A protein surface that mixes hydrophobic side chains with charges of both signs poses a double problem: a partner must cover the nonpolar parts without burying a charge unpaired or setting like charges side by side. The largely helical site considered here, on a rhodanese-like domain-containing protein from Gammaproteobacteria, was such a surface, and its partner was an antibody Fv. Every structure and binding outcome below was predicted by computation, and none was measured.

Target sequence: MQEKTPLEIKEMMASNPILKIVDVREQWEFDKCHIANSKHIPMGKIPDSIDYFEGSSEYVIVCHHGIRSRTVALYLEQNGVNNLYNLTGGLEKWSDDVDPDMEKYR

Starting Fv: VH: QVQLQQPGTELVNPGASLKMSCKTSGYTFTSYAMHWVKQTPGQGLEWIGAIDLLDGDTSYSQKFKGKATLTTDTSSSTAYMQLSSLTSEDSAVYYCARGTLLSLEYWGQGTSVTVSS VL: QIVLTQSPSSLAVSVGEKVTLSCKSSQSLPYYYSKLGYRAWYQQKSGRSPKLLLHWLSRRFSGVPDRFTGSGSGTDFTLTISSVKAEDLAVYYCQQSDIELLTFGGGTKLEIK

In silico complex, binder last:
Amino acid sequence: MQEKTPLEIKEMMASNPILKIVDVREQWEFDKCHIANSKHIPMGKIPDSIDYFEGSSEYVIVCHHGIRSRTVALYLEQNGVNNLYNLTGGLEKWSDDVDPDMEKYR
Amino acid sequence: QVQLQQPGTELVNPGASLKMSCKTSGYTFTSYAMHWVKQTPGQGLEWIGAIDLLDGDTSYSQKFKGKATLTTDTSSSTAYMQLSSLTSEDSAVYYCARGTLLSLEYWGQGTSVTVSS
Amino acid sequence: QIVLTQSPSSLAVSVGEKVTLSCKSSQSLPYYYSKLGYRAWYQQKSGRSPKLLLHWLSRRFSGVPDRFTGSGSGTDFTLTISSVKAEDLAVYYCQQSDIELLTFGGGTKLEIK
Repeated sequence: MQEKTPLEIKEMMASNPILKIVDVREQWEFDKCHIANSKHIPMGKIPDSIDYFEGSSEYVIVCHHGIRSRTVALYLEQNGVNNLYNLTGGLEKWSDDVDPDMEKYR
Repeated sequence: QVQLQQPGTELVNPGASLKMSCKTSGYTFTSYAMHWVKQTPGQGLEWIGAIDLLDGDTSYSQKFKGKATLTTDTSSSTAYMQLSSLTSEDSAVYYCARGTLLSLEYWGQGTSVTVSS
Repeated sequence: QIVLTQSPSSLAVSVGEKVTLSCKSSQSLPYYYSKLGYRAWYQQKSGRSPKLLLHWLSRRFSGVPDRFTGSGSGTDFTLTISSVKAEDLAVYYCQQSDIELLTFGGGTKLEIK
């Protein structure tokens, strides 16, 4: 599992057609803002969703600050999922560096 | 195979400081946190704090703020805990454990600290 | 500060019996977290370090036998051992994380008759 900055992920989204974004925040957070075309799987439901990750895609795990998503990525890796990235600094840093129009929250 | 190595026993004087090590093997110092746990004989587990092995960010239990200081040395894959101003109440077994923010997956064998005059 | 209260403090059972150990949190995690996934159970045999049994409330860690199961609702969560073996003699600790802080319960001592 690799840590990637928002700018690195932006570049990867442009160049990698099999990259999928997985947002592990709660529903109210997802409804407030999210990266377009993100798959929403709240962190607490990840153990029941391992089969989503069985394909040959690459996955970027995101949350608000990059901490929940790192925990998720480590769990998935321990369960045999490869090709995982964590969005370092989460959507907060994403809104700073990539999408300044994204609504911020606390 | 994940292994955490700690010194077995430390004898220290009251008022002194003690820096104990937790040496890891494998892929432990980048994506995980190192947790530290105190266990007094006949009592349960007390979480002291954690250090993020990627960026060195620390969290402490309120009880241990000012008592414990957590550091890492990435080049040697070693985490450290320093205890300051030791008293007899600091006599305990201290575990390091590698984990996430949610659970402590792999534990060292513990360092038995005895503070005696 | 979250306080985890384990019950019972100790119990003795025969090999083959089913046991359920309880842990109660003094408060829920914030609503905006999937709070049941933040709970774990540990086993500690005498003279040894603790061992992770369950994490994410109910998921067995690597190498943990399937007789160990977990469940929870609201502020309460449990560890069940479906058929106790002699090797299960240990103290069991529950744990909860609220992302910033991690808390252990006081422990339940399981003895074999």

Residues are numbered sequentially along each chain, not by an antibody scheme. On the target, Met43, Pro47, Ile67, Thr71, Leu74 and Tyr75 offered nonpolar surface, flanked by acidic Glu3, Glu26 and Asp48 and basic Lys45, Arg68 and Arg70. Each step mutated the running best, initially the starting Fv.

## Step 1: VH 54 and VL 34

VH L54F with VL S34G was predicted to bind far worse. VH Leu54 had rested against the target's Glu3, while VL Ser34 had hydrogen-bonded to Glu26. Glycine has no hydroxyl to offer a carboxylate, and phenylalanine needs more room than leucine, but the variant could not be placed reliably, so neither explanation could be checked.

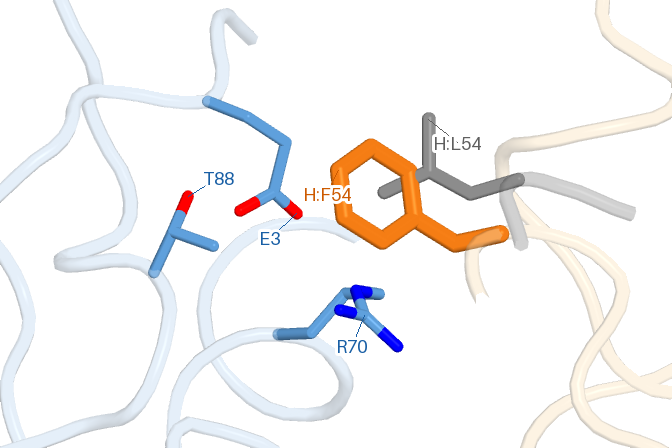
VH L54F beside the target's Glu3, Arg70 and Thr88, with the old side chain in gray, the new one in orange and target residues in blue. The close-ups each come from a single predicted structure, whose polar contacts are dashed; only those that persist from model to model count as bonds in the text.

## Step 2: VH 54 and VL 33

Pairing VH L54I with VL Y33W was expected to hurt. Isoleucine moved the branch point of the side chain beside the target's Glu3, and tryptophan enlarged a ring that had only grazed Glu26. Again no trustworthy complex emerged, leaving the cause open.

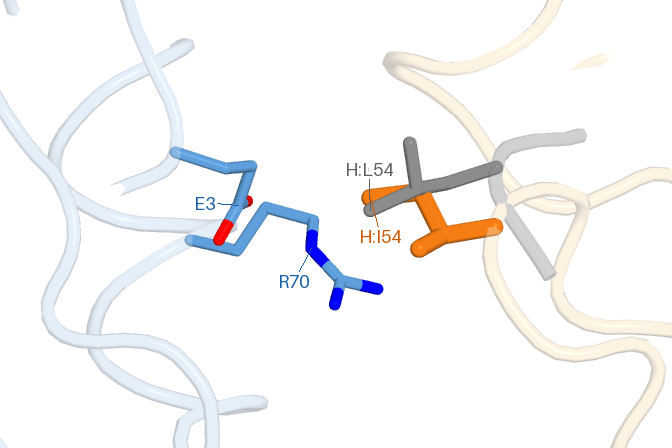
VH L54I with the target's Glu3 and Arg70.

## Step 3: VH 31 and VL 32, 33 and 99

Together, VH S31K and VL Y32S, Y33E and I99Y were predicted to bind better, and all were carried forward. VH Lys31 kept the serine's contact with the target's Leu74. VL Ser32 gave up the tyrosine's contact with Trp28 and brushed Glu26, while VL Glu33 moved to the fringe of Lys45, a suitable neighbor for an acid. VL Tyr99 reached Arg68, where isoleucine had made no lasting contact. Elsewhere, VL Lys35 met Glu26, while VH Glu105 released Gln78 and VL His55 left Tyr75. No single mutation could be credited.

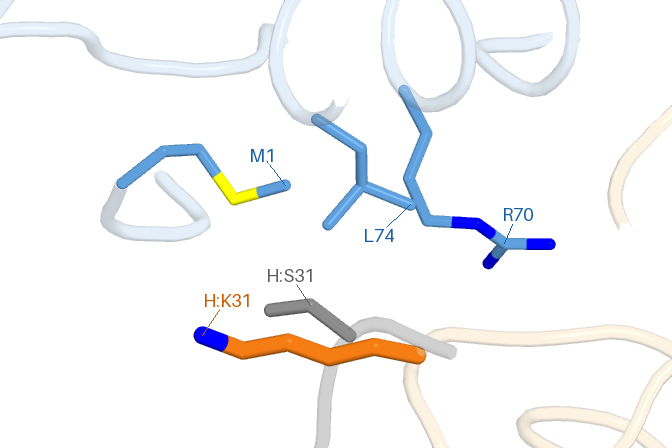
VH S31K near the target's Met1, Arg70 and Leu74.

## Step 4: VH 57 and 101

The combination of VH D57K and VH L101F was computed to be favorable and became the running best. Position 57 stayed clear of the target with either charge. VH Phe101 retained the leucine's contacts with the target's Met43 and Arg68 and extended to Thr71. The broader ring may have covered this patch better, although the charge reversal could also have contributed.

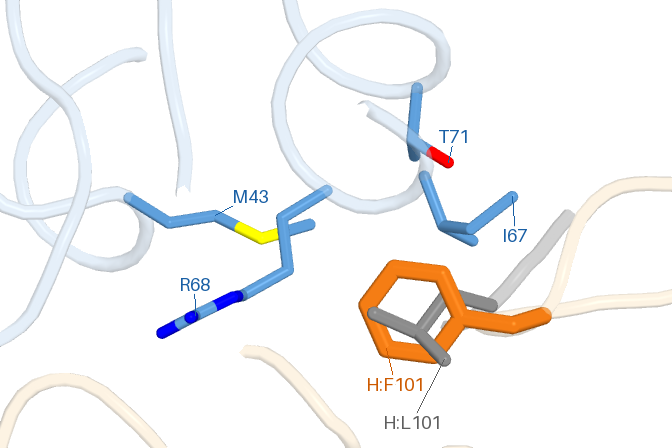
VH L101F among the target's Met43, Ile67, Arg68 and Thr71.

## Step 5: VH 52 and 55

VH D52Y and VH D55E were predicted to strengthen binding greatly, and both were kept. VH Asp52 had formed a salt bridge with the target's Arg70. The longer VH Glu55 took over that bridge, from a position where aspartate had made no steady contact, and both it and VH Tyr52 lay against Ile67. The pair thus appeared to cover a hydrophobic side chain while keeping the arginine paired. VH Phe101 also gained a backbone hydrogen bond to Thr71, while VH Lys31 lost its contacts with Met1 and Leu74.

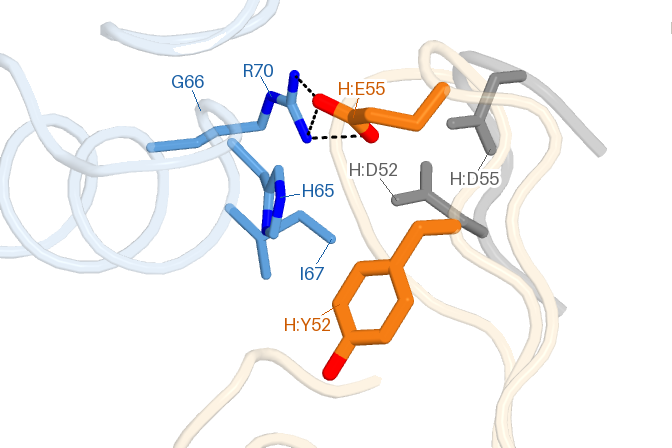
VH D52Y and D55E beside the target's His65, Gly66, Ile67 and Arg70.

## Step 6: VH 54

On its own, VH L54R was predicted to be strongly deleterious. Like the leucine, the arginine lay against the target's Glu3 and Arg70, but it brought a positive charge close to the latter. Repulsion was the likely cost, and a new salt bridge from VH Lys31 to Glu77 did not make up for it.

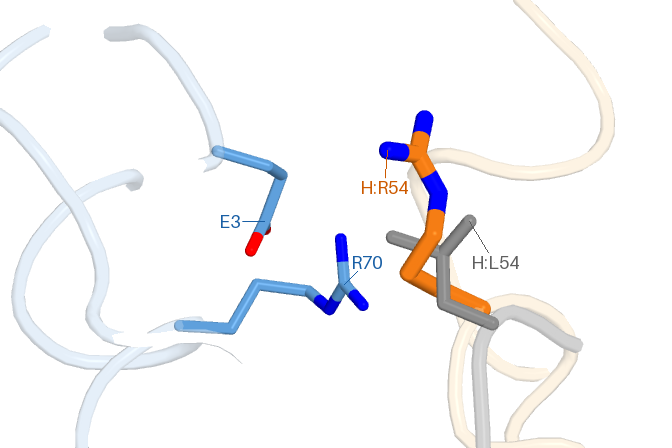
VH L54R with the target's Glu3 and Arg70.

## Step 7: VH 102 and VL 34, 35 and 37

A variant carrying VH L102I and VL S34T, K35Y and G37E was predicted to bind worse. VH Ile102 still met the target's Met43 and Thr71. VL Thr34 preserved the hydrogen bond to Glu26 but lost Pro42, VL Tyr35 abandoned the lysine's contact with Glu26, and VL Glu37 pressed against Gly44, which glycine had only skimmed. The backbone hydrogen bond from VH Phe101 to Thr71 also disappeared. Removing a positive charge beside Glu26 was one plausible cost among several.

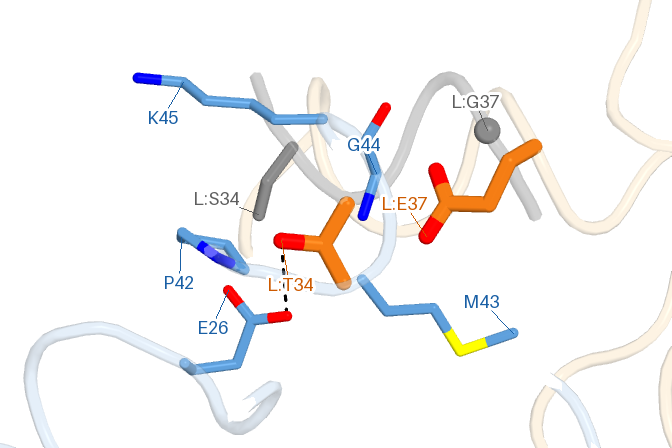
VL S34T and G37E near the target's Glu26, Pro42, Met43, Gly44 and Lys45.

## Step 8: VH 102 and VL 99

VH L102A plus VL Y99E was computed to be unfavorable. Alanine scarcely reached the target's Met43 and Thr71, against which leucine had nestled, and VL Glu99 lost the tyrosine's by then marginal contact with Trp28. Lost hydrophobic packing at VH 102 seemed the likelier cause, though it was not tested alone.

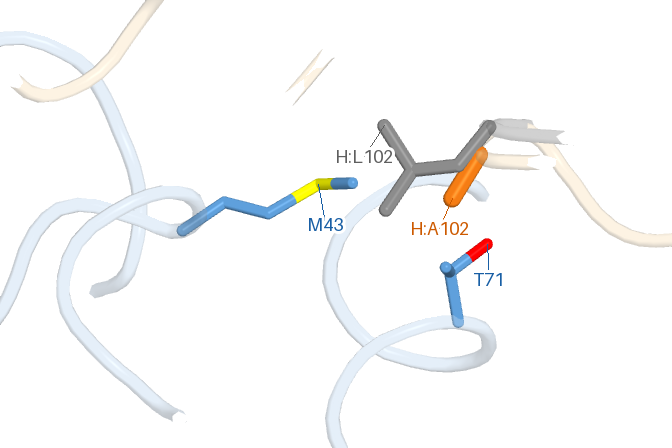
VH L102A facing the target's Met43 and Thr71.

## Step 9: VH 101

VH F101S was predicted to be roughly neutral, and phenylalanine stayed. The ring's packing against the target's Met43, Ile67, Arg68 and Thr71 vanished, but serine kept the backbone hydrogen bond to Thr71 and added one through its side chain. VL Tyr99 and VL Glu100 came into contact with Arg68 and Ile67, respectively. These gains may have offset the missing ring.

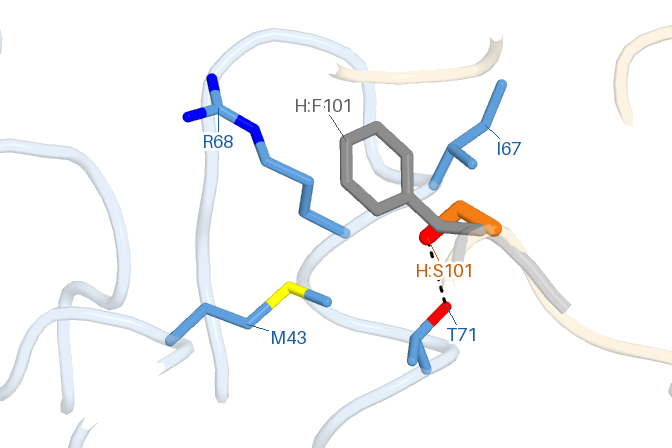
VH F101S among the target's Met43, Ile67, Arg68 and Thr71.

## Step 10: VH 55 and VL 59

Combining VH E55T with VL R59Y was expected to hurt severely. Both mutations removed a charged partner: VH Glu55 had paired with the target's Arg70, and VL Arg59 with Asp48 while leaning on Pro47. Neutral side chains could not replace those salt bridges, a reasonable explanation, although the variant's placement was too uncertain to confirm it.

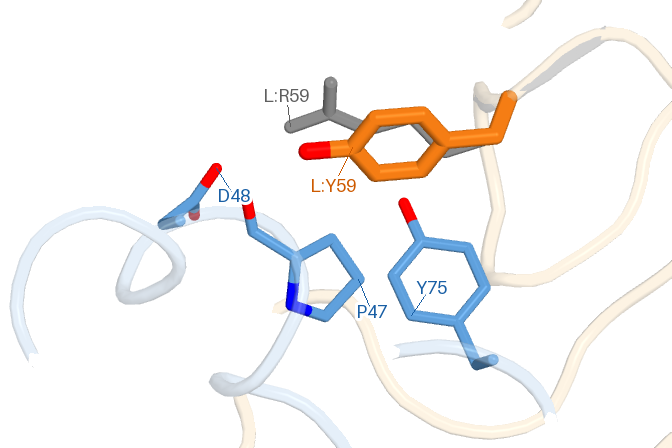
VL R59Y, laid onto the earlier design's pose, with the target's Pro47, Asp48 and Tyr75.

## Step 11: VL 59

VL R59K was predicted to weaken binding sharply. Lysine kept the charge yet lost both the salt bridge to the target's Asp48 and the contact with Pro47, merely grazing Tyr75. Hydrogen bonds from VH Phe101 to Thr71 and VL Ser34 to Glu26 went too. Arginine's longer reach and flat guanidinium group apparently mattered beyond its charge.

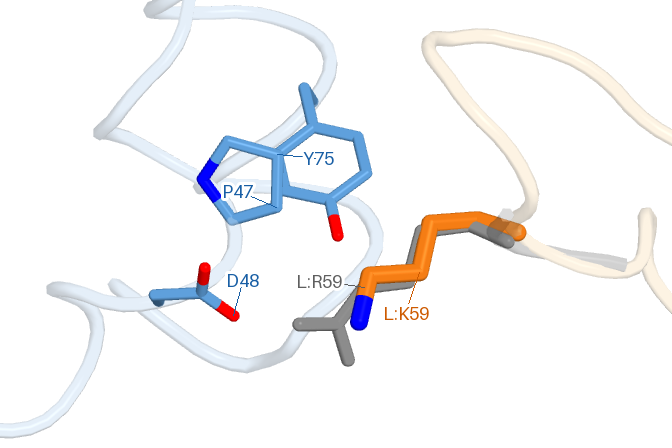
VL R59K beside the target's Pro47, Asp48 and Tyr75.

## Step 12: VH 100 and 101

With VH T100S and VH F101P, the Fv was predicted to bind much worse. VH Ser100 still touched the target's Thr71, but VH Pro101 retained only Ile67 and lost the backbone hydrogen bond to Thr71. VH Leu102 also left Thr71, and VL Ser34 and Lys35 left Glu26, though VL Tyr99 gained contacts. Since serine had been tolerated at VH 101, proline's rigid backbone, which lacks an amide hydrogen, was a likelier culprit than the loss of phenylalanine. A share for T100S could not be excluded.

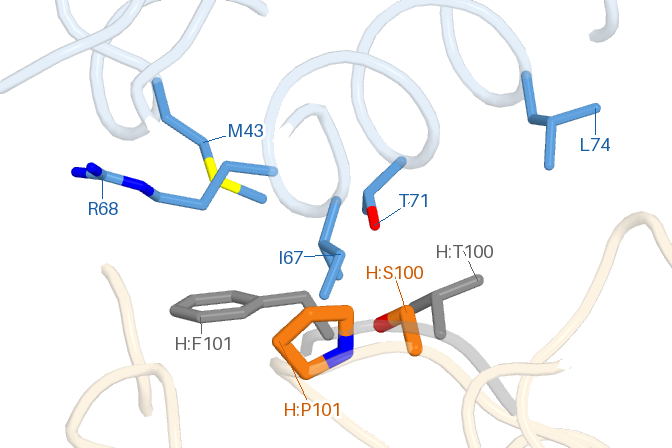
VH T100S and F101P near the target's Met43, Ile67, Arg68, Thr71 and Leu74.

## Step 13: VL 59

The single mutation VL R59F was computed to be highly unfavorable. Phenylalanine preserved the contact with the target's Pro47 but could not pair with Asp48, and VL Trp56 slipped off Thr71. Taken with the lysine result, this suggested that the position needed an actual salt bridge, with neither packing nor charge alone sufficing.

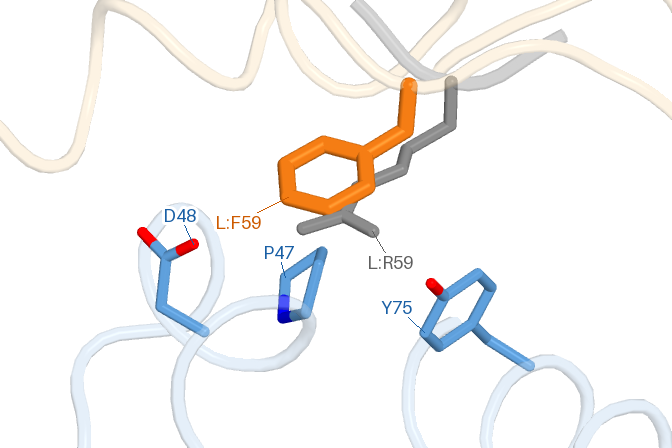
VL R59F beside the target's Pro47, Asp48 and Tyr75.

## Step 14: VH 52 and 100

VH Y52W together with VH T100Q was predicted to weaken binding. The new side chains kept their predecessors' partners, the target's Ile67 and Thr71 respectively. Elsewhere, VL Arg59 gained a hydrogen bond to the Pro47 backbone, but VL Trp56 lost Thr71 and Val72. The added bulk may have shifted the fit, though the direct contacts did not explain the result.

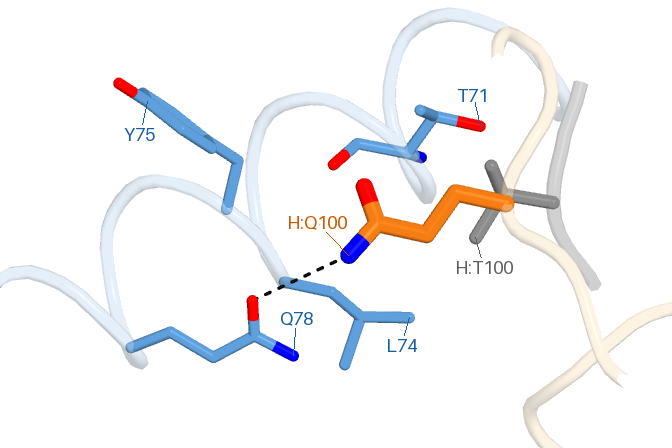
VH T100Q near the target's Thr71, Leu74, Tyr75 and Gln78.

## Step 15: VH 54, 55 and 100 and VL 56

The set of VH L54Q, E55Y and T100Q with VL W56Y was predicted to be severely deleterious. It removed the acid paired with the target's Arg70, put polar amides against Glu3 and Thr71, and shrank the ring that had spanned Met43, Pro47, Thr71, Val72 and Tyr75. Without a dependable model of the complex, the blame could not be divided.

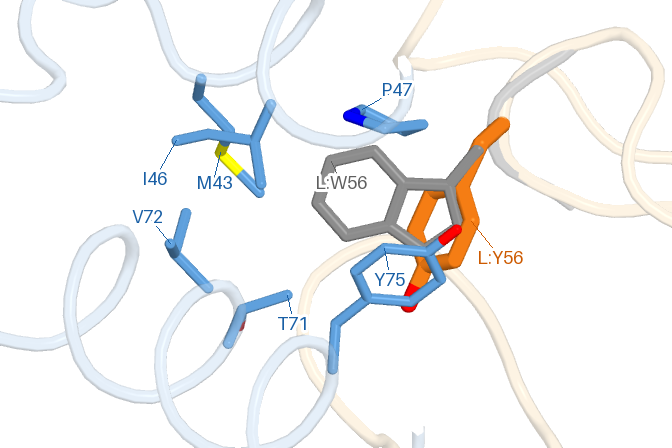
VL W56Y, laid onto the earlier design's pose, with the target's Met43, Ile46, Pro47, Thr71, Val72 and Tyr75.

## Step 16: VL 97

VL S97Q was predicted to be beneficial and was retained. Neither serine nor glutamine made steady contact with the target, but VL Glu33 now settled against the target's Lys45. Any effect was presumably indirect, perhaps through the shape of the neighboring loops.

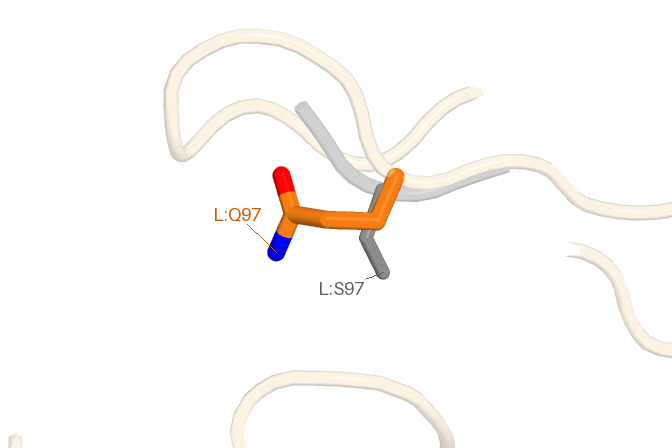
VL S97Q, with no target residue close enough to be drawn.

## The resulting design

The best design overall came from step 16 and carried VH S31K, D52Y, D55E, D57K and L101F with VL Y32S, Y33E, S97Q and I99Y. It was predicted to bind far better than the starting Fv, with a confidently modelled interface.

Final Fv: VH: QVQLQQPGTELVNPGASLKMSCKTSGYTFTKYAMHWVKQTPGQGLEWIGAIYLLEGKTSYSQKFKGKATLTTDTSSSTAYMQLSSLTSEDSAVYYCARGTFLSLEYWGQGTSVTVSS VL: QIVLTQSPSSLAVSVGEKVTLSCKSSQSLPYSESKLGYRAWYQQKSGRSPKLLLHWLSRRFSGVPDRFTGSGSGTDFTLTISSVKAEDLAVYYCQQQDYELLTFGGGTKLEIK

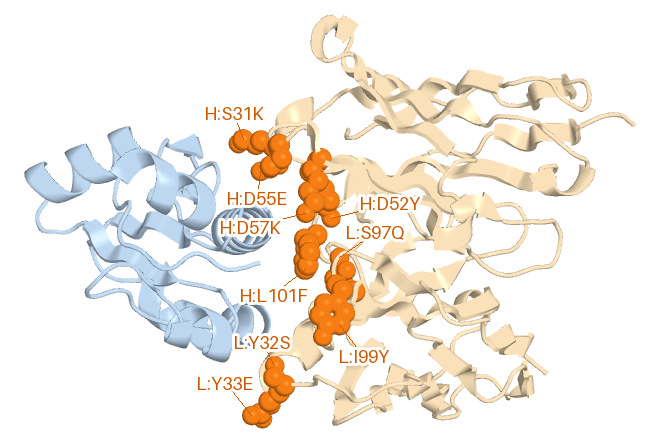
The whole final complex, with the target in pale blue, the Fv in pale orange and side chains that differ from the start as orange spheres.

## What the site asked of a binder

The predictions favored a hydrophobic center bordered by matched charges. At the center, VL Trp56 spread across the target's Met43, Pro47 and Tyr75, VH Leu102 covered Met43 and Thr71, and VH Tyr52 lay on Ile67. VH 101 accepted phenylalanine or serine, both with a backbone hydrogen bond to Thr71.

At the border, the clearest preference was for arginine at VL 59, paired with the target's Asp48. The favored design also set VH Glu55 against Arg70 and VL Glu33 against Lys45, gave Glu26 the hydroxyls of VL Ser32 and Ser34 with VL Lys35 alongside, and kept leucine at VH 54.

The predictions argued most directly against a positive charge at VH 54, beside the target's Arg70, and against replacing VL Arg59, even with lysine. More tentatively, because these mutations came in groups, they disfavored removing the acid at VH 55, proline at VH 101, glutamine at VH 100, and smaller side chains at VH 102 or VL 56.